# Fitting an antibody to the helical face of an ABM domain-containing protein

A surface that mixes greasy side chains with polar groups poses a chemical problem. Covering the greasy parts releases water and generally favors association, but each polar group buried along the way needs a partner to replace the water it loses. The target here, an ABM domain-containing protein, offers such a surface, formed mostly by helices with a strand alongside. The binder is an antibody Fv, the paired variable domains of a heavy and a light chain.

Target sequence: MTLKQPVTHLAFIRASSGRSAELGARLRDLLEPSLRTPGCLSFTVQRSQADADLWLLSGSWQDQQAMSGYFASPTLEVFGELVQAQVVSSLDLHTFD

Starting antibody: VH: QVQLQESGPGLVKPSETLSLTCTVSGFPDILDSYHWVRQAPGKGLEWLGVIVLRDITHYNTPFTSRLTISVDTSKNQFSLKLSSVTAADTAVYYCARILSNLRQHWGQGTLVTVSS VL: EIVLTQSPDFQSVTPKEKVTITCRASQSVSSYLHWYQQKPDQSPKLLIKHASTLVSGIPSRFSGSGSGTDFTLTINSLEAEDAATYYCQQTFTGPRTFGQGTKLEIK

Predicted complex (target, then binder):
């Protein structure tokens, strides 16, 4: 029997120069679909107060299966488009249990 | 023109590890996903798992203890290892690359038979 | 895990007829439901993505509809080449899952 244990992710996302407002709009569009994803406990999109190009996505999930399934979800296809369009200059993902 | 090709032994003994590789033309987009799907003879499709961002894996529930998917960018390959196989693991194994817009490239499939 | 149940399991159909295949999800998958065609000895081929979007190169006689838990694949004027097994797949959450398949044969 697998113990259900909430897990958390933090994704630090840096906009390319001049693209932060565009990145923010695209990231905020993820908020509602992410919150409706089964197993999502919380999901937030925030911009750094000190660095206007730096964004933080964070989410908490009921267990590891819910979180890893979300990363494999087509809801995140927008990141691929943003990286290819050079809207995002870096992505740094951390997960916690 | 992106072609995927599965390779590996077509026969594996029970209790051993099934090991397959899928050769790709490269990994140009880190956000493409790389999948393994199998189909037992006369049966339906069974999704096994995926690797995204080159190291984040998600496996179908029955396989979480036996399945490993990995990427080797230096060899242009992603791989499947399934441990402790039985006759129930006899199937055609497909690899697939799925782009973020759901455009898909599938290998032709390779039959793996688990038999003593 | 989200279970997808297709109906029917098997159908024998006459060319030019309209064919409807349903897929029911055990819980909502929103519109993250896709349809595949598989012919004997071939890999699966995506027909419809996101419930209703026809994939480029797929004939317009194929269409999809639905959201949430109930989805339908329609072939409006069946052709002989459409004899195949059809699968729905959800990608909304967790393990991606396929329906059990619907086999169409031509009379």
């Amino acid at each position: 029997m697998t113990l259900k244990q909430p897990v958390t992710h933090l994704a630090f996302i840096r906009a390319s120069s001049g693209r932060s407002a565009e990145l923010g709009a695209r990231l905020r569009d993820l908020l509602e679909p992410s919150l409706r994803t089964p197993g999502c406990l919380s999901f937030t999109v925030q911009r750094s107060q000190a660095d206007a190009d730096l964004w933080l996505l964070s989410g908490s999930w009921q267990d590891q299966q819910a979180m890893s399934g979300y990363f494999a979800s087509p809801t995140l296809e927008v990141f691929g488009e943003l990286v290819q369009a050079q809207v995002v200059s870096s992505l740094d993902l951390h997960t916690f249990d | 023109q992106v072609q995927l090709q599965e390779s590996g032994p077509g026969l594996v003994k029970p209790s051993e590890t099934l090991s397959l590789t899928c050769t790709v033309s490269g990994f140009p987009d880190i956000l493409d996903s790389y999948h393994w799907v199998r189909q037992a003879p006369g049966k339906g499709l069974e999704w096994l798992g995926v690797i995204v961002l080159r190291d984040i894996t998600h496996y179908n529930t029955p396989f979480t203890s036996r399945l490993t998917i990995s990427v080797d960018t230096s060899k242009n390959q992603f791989s499947l290892k399934l441990s402790s196989v039985t006759a129930a693991d006899t199937a055609v194994y497909y690899c697939a690359r799925i782009l973020s817009n759901l455009r898909q490239h599938w290998g032709q499939g390779t039959l793996v038979t688990v038999s003593s | 895990e989200i279970v997808l149940t297709q109906s029917p399991d098997f159908q024998s159909v006459t060319p030019k007829e309209k064919v409807t295949i349903t897929c029911r999800a055990s819980q909502s998958v929103s519109s993250y439901l896709h349809w595949y065609q598989q012919k004997p000895d071939q890999s699966p081929k995506l027909l419809i993505k996101h419930a209703s979007t026809l994939v480029s190169g797929i004939p317009s006689r194929f269409s999809g509809s639905g959201s949430g838990t109930d989805f339908t694949l329609t072939i409006n004027s069946l052709e002989a080449e459409d004899a195949a097994t059809y699968y729905c797949q959800q990608t909304f959450t967790g393990p991606r899952t396929f329906g059990q398949g619907t086999k169409l044969e031509i009379k």

All structures and binding outcomes here are computational predictions, and none has been tested by experiment.

Antibody residues are marked heavy or light and numbered sequentially along each chain. The binding loops are CDR-H1 to CDR-H3 and CDR-L1 to CDR-L3. Each variant is built from and compared with the parent, the best design up to that point.

## Heavy p.His58Thr + p.Ser100Pro

This variant is predicted to bind more weakly than the starting antibody. In the parent, heavy His58 of CDR-H2 lies against target Gln65, Ser68, Gly69 and Ala72, hydrogen bonding to Ser68 and the Gly69 backbone. Heavy Ser100 of CDR-H3 only grazes target Glu77 and Gly80. Threonine may be too short to replace histidine, and proline may constrain its loop, but the variant cannot be placed reliably on the target. Neither edit is kept.

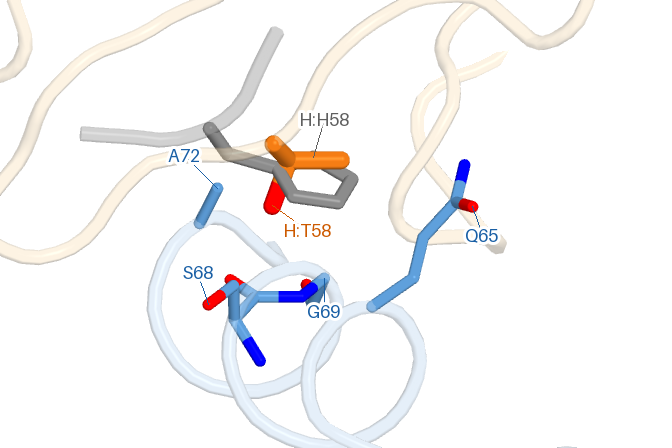
Heavy p.His58Thr beside target Gln65, Ser68, Gly69 and Ala72, with the old side chain gray, the new one orange and the target residues blue. Only one of the repeated predictions is pictured each time, with dashes for its possible hydrogen bonds; the text follows the consensus of the predictions, so the two can differ.

## Heavy p.Leu31Tyr + p.Ser100Arg

Weaker binding is predicted, and the parent stands. Heavy Leu31 of CDR-H1 rests on nonpolar target Phe79 and Val83. Tyrosine brings bulk and a hydroxyl to that patch, while arginine puts a long, charged side chain at heavy position 100. Either could interfere, though the modelled complex is too uncertain to show how.

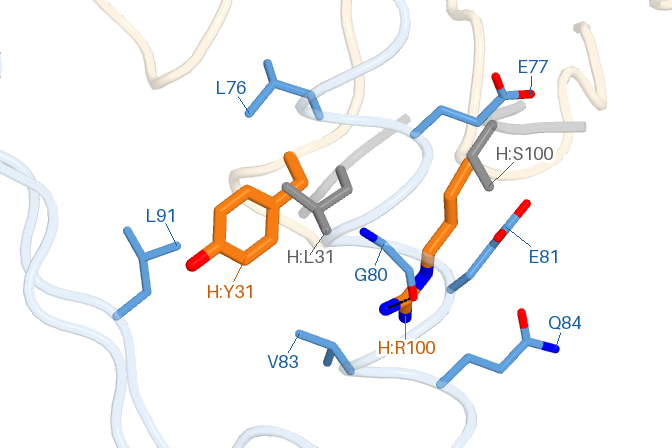
Heavy p.Leu31Tyr + p.Ser100Arg with nearby target residues, including Glu77, Gly80, Val83 and Leu91.

## Heavy p.Leu53Glu + p.Ile56Asp

The pair is predicted to bind more weakly and is dropped. In the parent's CDR-H2, heavy Leu53 brushes target Leu93, and heavy Ile56 sits against target Phe71. No dependable binding arrangement emerges for the variant. A plausible cause is the cost of stripping water from carboxylates next to hydrocarbon side chains.

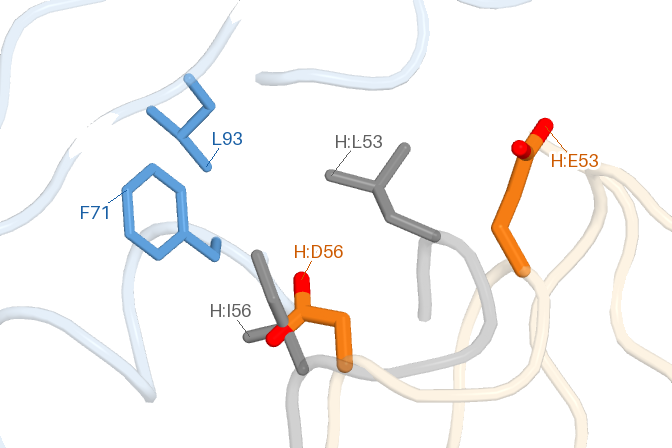
Heavy p.Leu53Glu + p.Ile56Asp laid onto the parent's pose, beside target Phe71 and Leu93.

## Heavy p.Asp29Gln + p.Leu31Phe

This variant is predicted to bind much more tightly and becomes the parent. Heavy Phe31 keeps leucine's contacts with target Phe79 and Val83 and also reaches Leu91 on the strand. Elsewhere, heavy Leu53 settles against target Leu76. Heavy position 29 makes no consistent contact as either residue. Broader nonpolar coverage is a reasonable explanation, but the two edits are not tested separately.

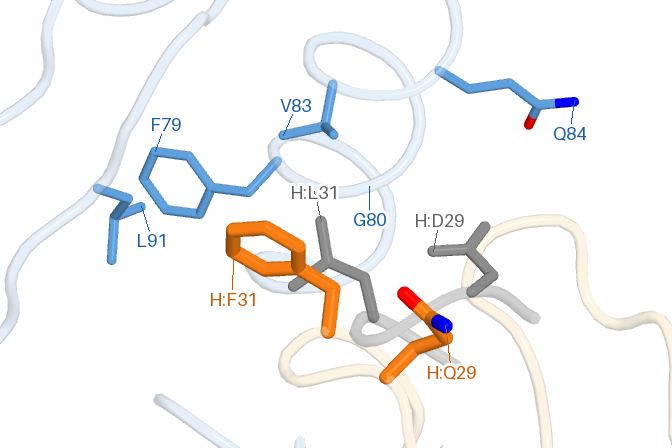
Heavy p.Asp29Gln + p.Leu31Phe with the target surface around Phe79, Val83 and Leu91.

## Heavy p.Asn101Ser + light p.His50Arg

Predicted binding weakens, so neither edit carries forward. Heavy position 101 in CDR-H3 loses a faint contact with target Gln84. In CDR-L2, the hydrogen bond from light His50 to target Glu77 becomes an arginine salt bridge. Heavy Val52 also gains contact with target Phe71, as does heavy Leu102 with target Glu77. These apparent gains leave the outcome unexplained, and they show that a new salt bridge is no guarantee of improvement.

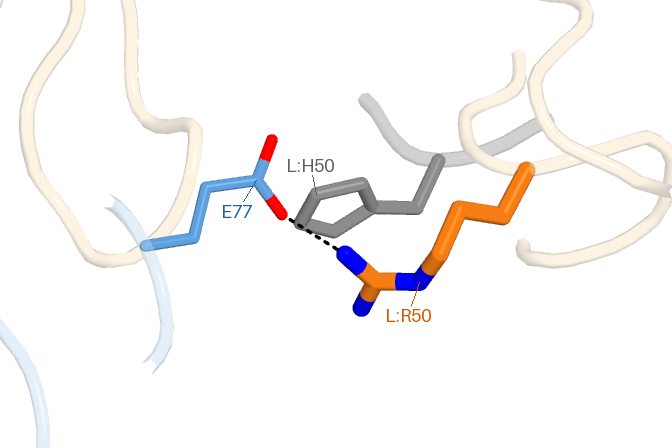
Light p.His50Arg beside target Glu77.

## Heavy p.Gln29Asp + p.Val52Leu

With these edits the antibody is predicted to bind more tightly, and both are kept. Heavy position 29 returns to aspartate, still without a lasting contact. In CDR-H2, heavy Val52 touches target Leu76, whereas the longer leucine meets target Phe71 and Ala72. Heavy Leu53 now engages that same phenylalanine. The extra carbon may help the loop fill the space around the ring.

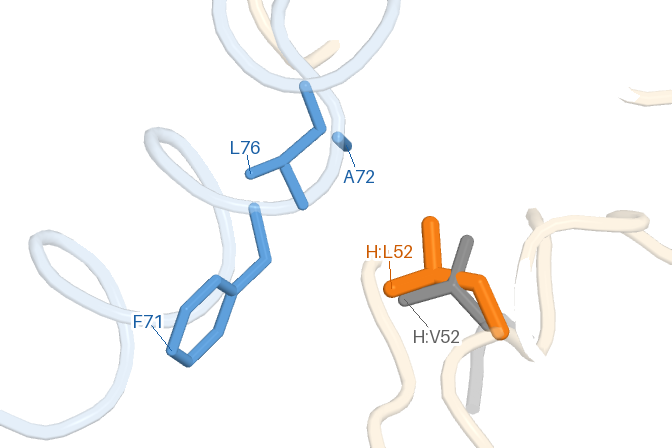
Heavy p.Val52Leu among target Phe71, Ala72 and Leu76.

## Heavy p.Ile56Leu + light p.Tyr32Leu

The prediction is for much weaker binding, and the parent is retained. Heavy Ile56 normally fits against target Ser68 and Phe71, while light Tyr32 of CDR-L1 covers target Pro74. Moving a side-chain branch and removing an aromatic ring could disturb both fits. With no trustworthy placement of the variant, this remains conjecture.

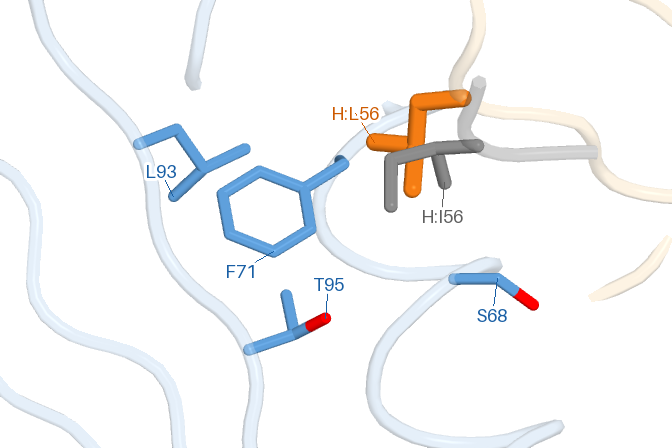
Heavy p.Ile56Leu near target Ser68, Phe71, Leu93 and Thr95.

## Heavy p.Leu102Lys + light p.Arg96Ile

This combination is predicted to bind more weakly and is set aside. Heavy Lys102 in CDR-H3 makes fuller contact with target Glu77 than leucine does, yet no salt bridge appears. Light Ile96 in CDR-L3 loses arginine's hydrogen bond to the backbone of target Ala72, and heavy Leu53 loses its packing against target Phe71. Those losses may outweigh whatever lysine offers.

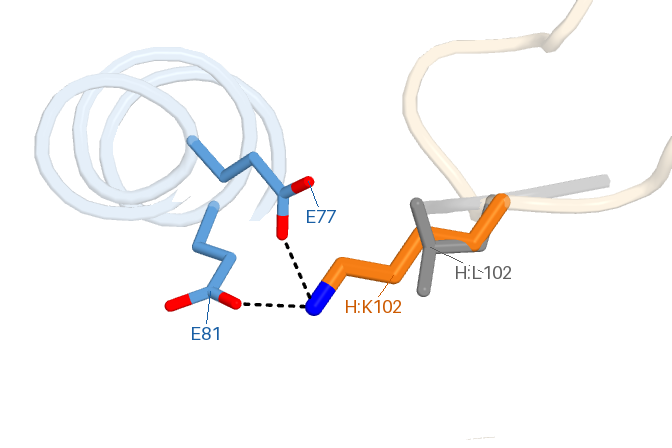
Heavy p.Leu102Lys with target Glu77 and Glu81.

## Heavy p.Leu52Tyr + p.Ile56Leu

The variant is predicted to bind much more weakly, leaving the parent in place. Heavy Tyr52 hydrogen bonds to the backbone of target Ser68 and contacts Ala72 and Leu76, but gives up Phe71. Heavy Leu56 has no stable contact. The antibody shifts, so heavy Leu53 loses target Leu93, and heavy His58 loses its packing against target Ala72 and its bond to the Gly69 backbone. The larger ring may be displacing the loop, although the second edit could contribute.

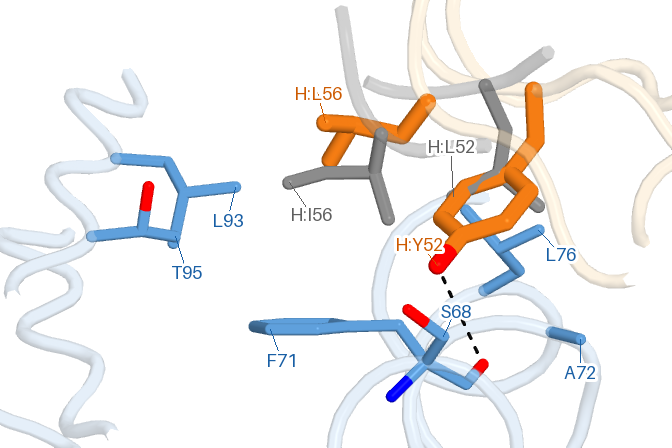
Heavy p.Leu52Tyr + p.Ile56Leu with the target region around Ser68, Phe71, Ala72 and Leu76.

## Light p.Tyr32Asn + p.Phe92Ser

Binding is predicted to be weaker, and both edits are discarded. Light Asn32 still meets target Pro74, and light Ser92 in CDR-L3 skims target Ser73 and Pro74 as phenylalanine does. The unchanged partners offer no explanation, though small polar side chains probably cover this surface less fully than rings.

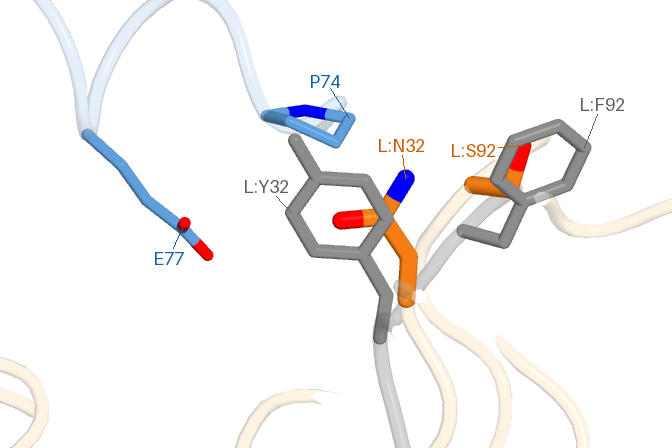
Light p.Tyr32Asn + p.Phe92Ser beside target Pro74 and Glu77.

## Heavy p.Phe31Leu + light p.Pro95His

This pair is predicted to bind much more tightly and gives the new parent. Heavy Leu31 keeps target Phe79 and Val83, gives up Gly80 and Leu91, and picks up Leu76. Light His95 in CDR-L3 just reaches target Gln65, where proline has no regular contact.

Such modest changes do not readily explain so large an effect. Replacing proline might let the loop settle differently, but that edit is not isolated. Opposite swaps at heavy position 31 have now each accompanied a large predicted gain, so neither leucine nor phenylalanine is shown to be superior.

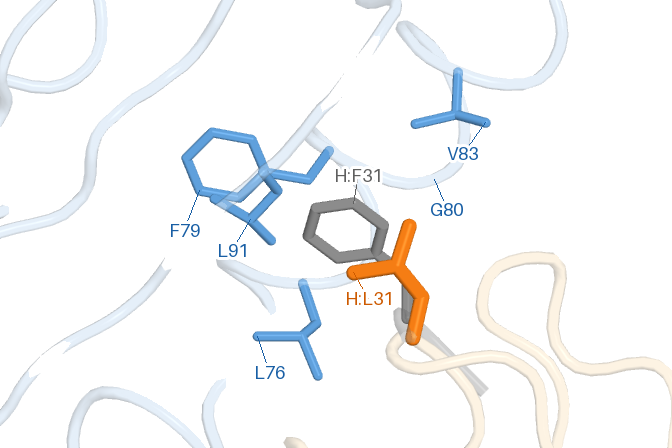
Heavy p.Phe31Leu among target Leu76, Phe79, Gly80, Val83 and Leu91.

## Heavy p.Leu52Thr + light p.Thr91His

The antibody is predicted to bind more weakly, so the parent continues. Heavy Thr52 retains target Phe71 and Leu76 but loses Ala72. In CDR-L3, light Thr91 only skims target Ser73 and Pro74, whereas histidine rests on Pro74 and hydrogen bonds to Glu77. A shorter, more polar residue in the heavy chain's greasy cluster may cost more than that bond returns.

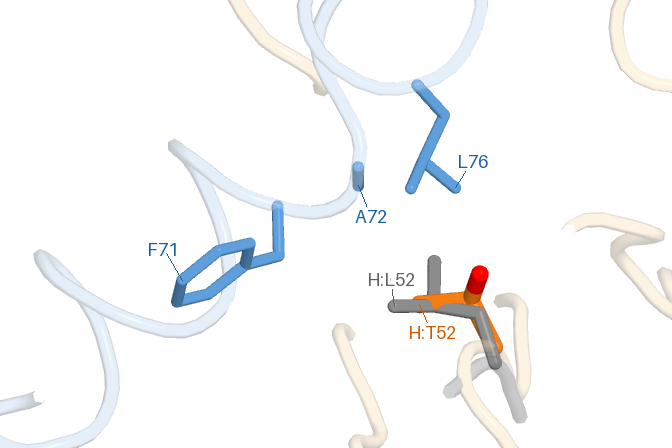
Heavy p.Leu52Thr with target Phe71, Ala72 and Leu76.

## Heavy p.Ile56Leu + light p.Gly94Ser

Here the prediction is weaker binding, and neither edit is adopted. Heavy Leu56 preserves the contacts with target Ser68 and Phe71. Light Ser94 in CDR-L3 presses on target Gly69, which glycine only grazes, and light Tyr32 gains target Glu77. The contacts do not account for the decline. Heavy Leu56 recurs in weaker predictions with different partners, suggesting that isoleucine's shape matters.

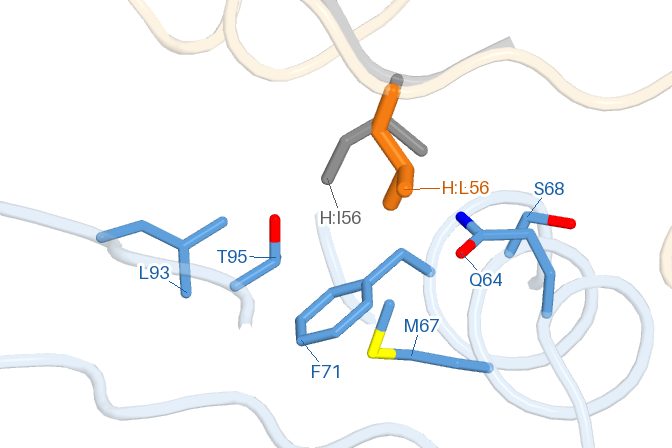
Heavy p.Ile56Leu with surrounding target residues, including Met67, Ser68, Phe71 and Leu93.

## Heavy p.His58Asn + p.Ser100Pro

This variant is predicted to bind much more weakly and is dropped. Of histidine's partners, heavy Asn58 holds only target Ala72, and the hydrogen bonds disappear. Heavy Pro100 sits against target Gly80, replacing serine's glancing contacts with Leu76, Glu77 and Gly80. Asparagine can form hydrogen bonds, but apparently lacks the reach or geometry needed here.

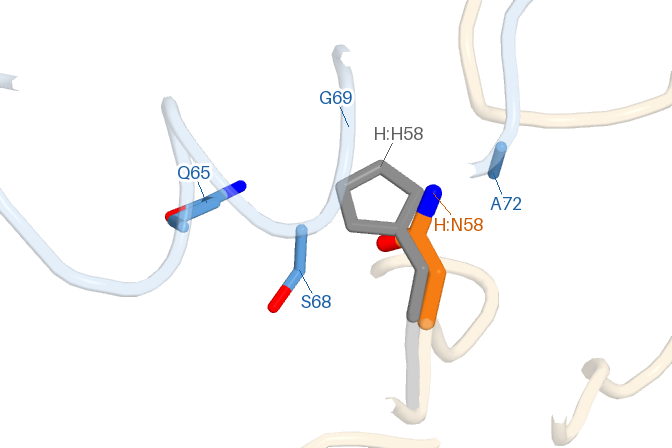
Heavy p.His58Asn beside target Gln65, Ser68, Gly69 and Ala72.

## Heavy p.Thr57Lys + light p.Thr91Gln

Predicted binding is essentially unchanged, and the parent stays. Heavy Thr57 in CDR-H2 brushes target Ser68, while lysine hydrogen bonds to it through its own backbone, making no use of its charge. Light Gln91 remains peripheral, lightly touching target Ala72, Pro74 and Glu77. Both positions seem to have room for a longer polar side chain.

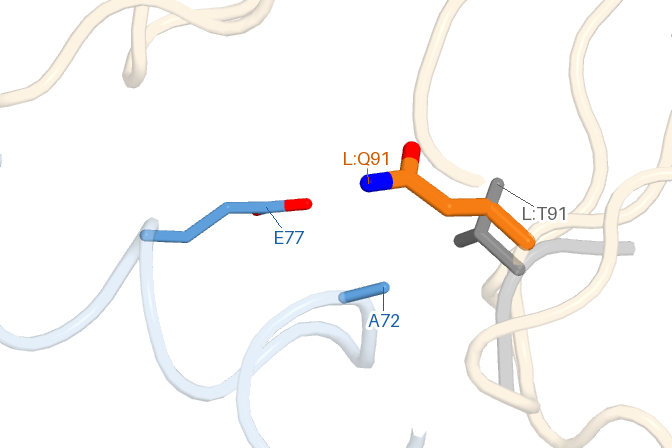
Light p.Thr91Gln near target Ala72 and Glu77.

## Heavy p.Ser100Tyr + light p.Thr91Ser

The variant is predicted to bind about as tightly as the parent and does not replace it. Heavy Tyr100 spreads over target Gly80, Glu81 and Gln84, making fuller contact than serine, but heavy Leu31 loses target Phe79. Light Ser91 makes only marginal contacts, much like threonine. The gain in one loop may be cancelled by the loss in another.

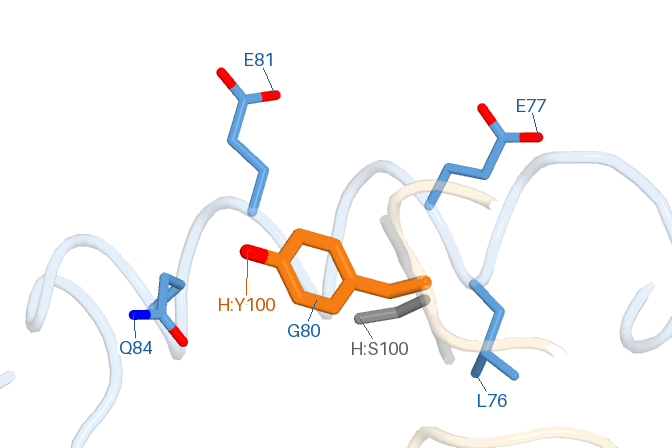
Heavy p.Ser100Tyr with target Leu76, Glu77, Gly80, Glu81 and Gln84.

## Heavy p.His58Ala + p.Ser100Pro

These edits are predicted to weaken binding and are not kept. Heavy Ala58 scarcely reaches target Ala72 and loses histidine's hydrogen bonds, while heavy Pro100 again meets target Gly80. The lost histidine contacts are a likely cause, but every replacement of heavy His58 comes with this proline, so their effects cannot be separated.

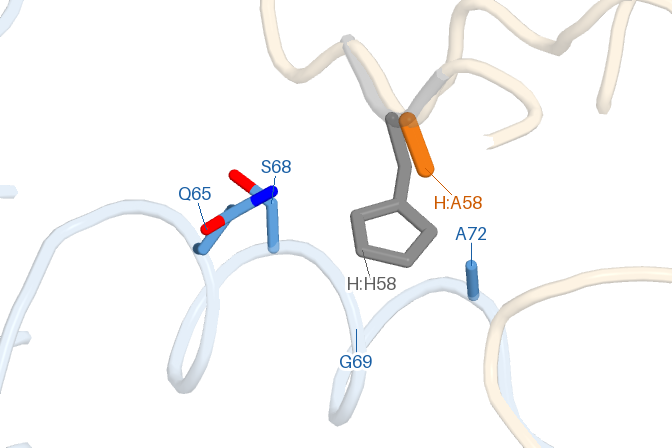
Heavy p.His58Ala beside target Gln65, Ser68, Gly69 and Ala72.

## Heavy p.Leu52Tyr + light p.Thr91Phe

Much weaker binding is predicted, and the parent remains. Light Phe91 makes firmer contact with target Pro74 than threonine does. Heavy Tyr52, however, keeps target Phe71 while losing Ala72 and Leu76, and heavy Leu53 also parts from target Leu76. Both variants carrying heavy Tyr52 disturb neighboring contacts, which suggests that the ring is too bulky here.

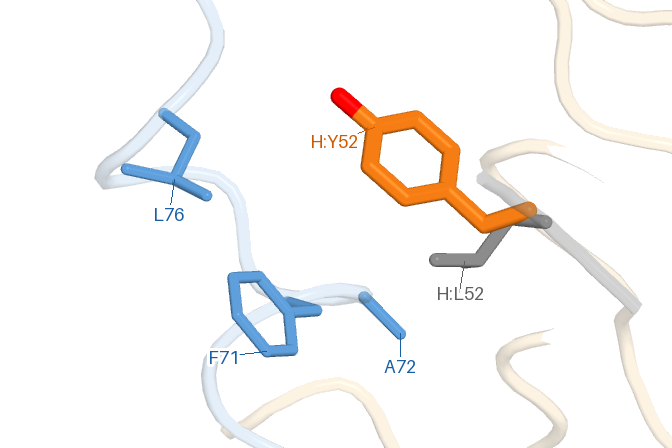
Heavy p.Leu52Tyr among target Phe71, Ala72 and Leu76.

## The resulting antibody: heavy p.Val52Leu + light p.Pro95His

The best design overall is the variant produced by heavy p.Phe31Leu + light p.Pro95His. Because heavy positions 29 and 31 have returned to their original residues, it differs from the start only by heavy p.Val52Leu + light p.Pro95His. It is predicted to bind much more tightly than the start, and its interface is modelled with confidence.

Final antibody: VH: QVQLQESGPGLVKPSETLSLTCTVSGFPDILDSYHWVRQAPGKGLEWLGVILLRDITHYNTPFTSRLTISVDTSKNQFSLKLSSVTAADTAVYYCARILSNLRQHWGQGTLVTVSS VL: EIVLTQSPDFQSVTPKEKVTITCRASQSVSSYLHWYQQKPDQSPKLLIKHASTLVSGIPSRFSGSGSGTDFTLTINSLEAEDAATYYCQQTFTGHRTFGQGTKLEIK

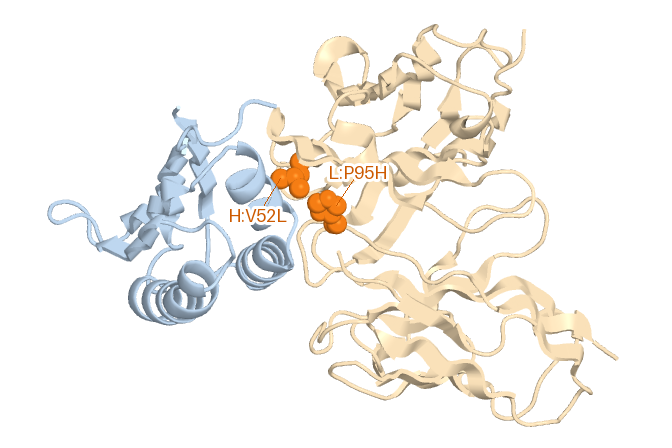
The whole final complex, with the target pale blue, the antibody pale orange and the side chains of heavy Leu52 and light His95 as orange spheres.

## What this target wants from a binder

The predictions favor a closely fitted nonpolar cluster in CDR-H2. Heavy Leu52, Leu53 and Ile56 surround target Phe71 and between them also cover Ser68, Ala72, Leu76 and Leu93. Heavy position 31 extends this coverage to target Phe79 and Val83, with either leucine or phenylalanine appearing in favored designs.

Around that cluster, they favor well-placed polar groups: heavy His58 bonding to target Ser68 and the Gly69 backbone, light Arg96 to the backbone of target Ala72, and light His50 to target Glu77. Light Tyr32 supplies a ring against target Pro74, and heavy Leu102 lies along target Glu77. Histidine at light position 95 belongs to the best design, though its role is unclear.

Since all edits come in pairs, the cautions are inferences. The predictions argue against acids at heavy positions 53 and 56, leucine at heavy 56, tyrosine or threonine at heavy 52, and removal of the light Tyr32 ring. They also disfavor replacing heavy His58 while adding proline at heavy 100. In these models, a new hydrogen bond or extra contact brings no net gain when it comes at the expense of the existing nonpolar fit.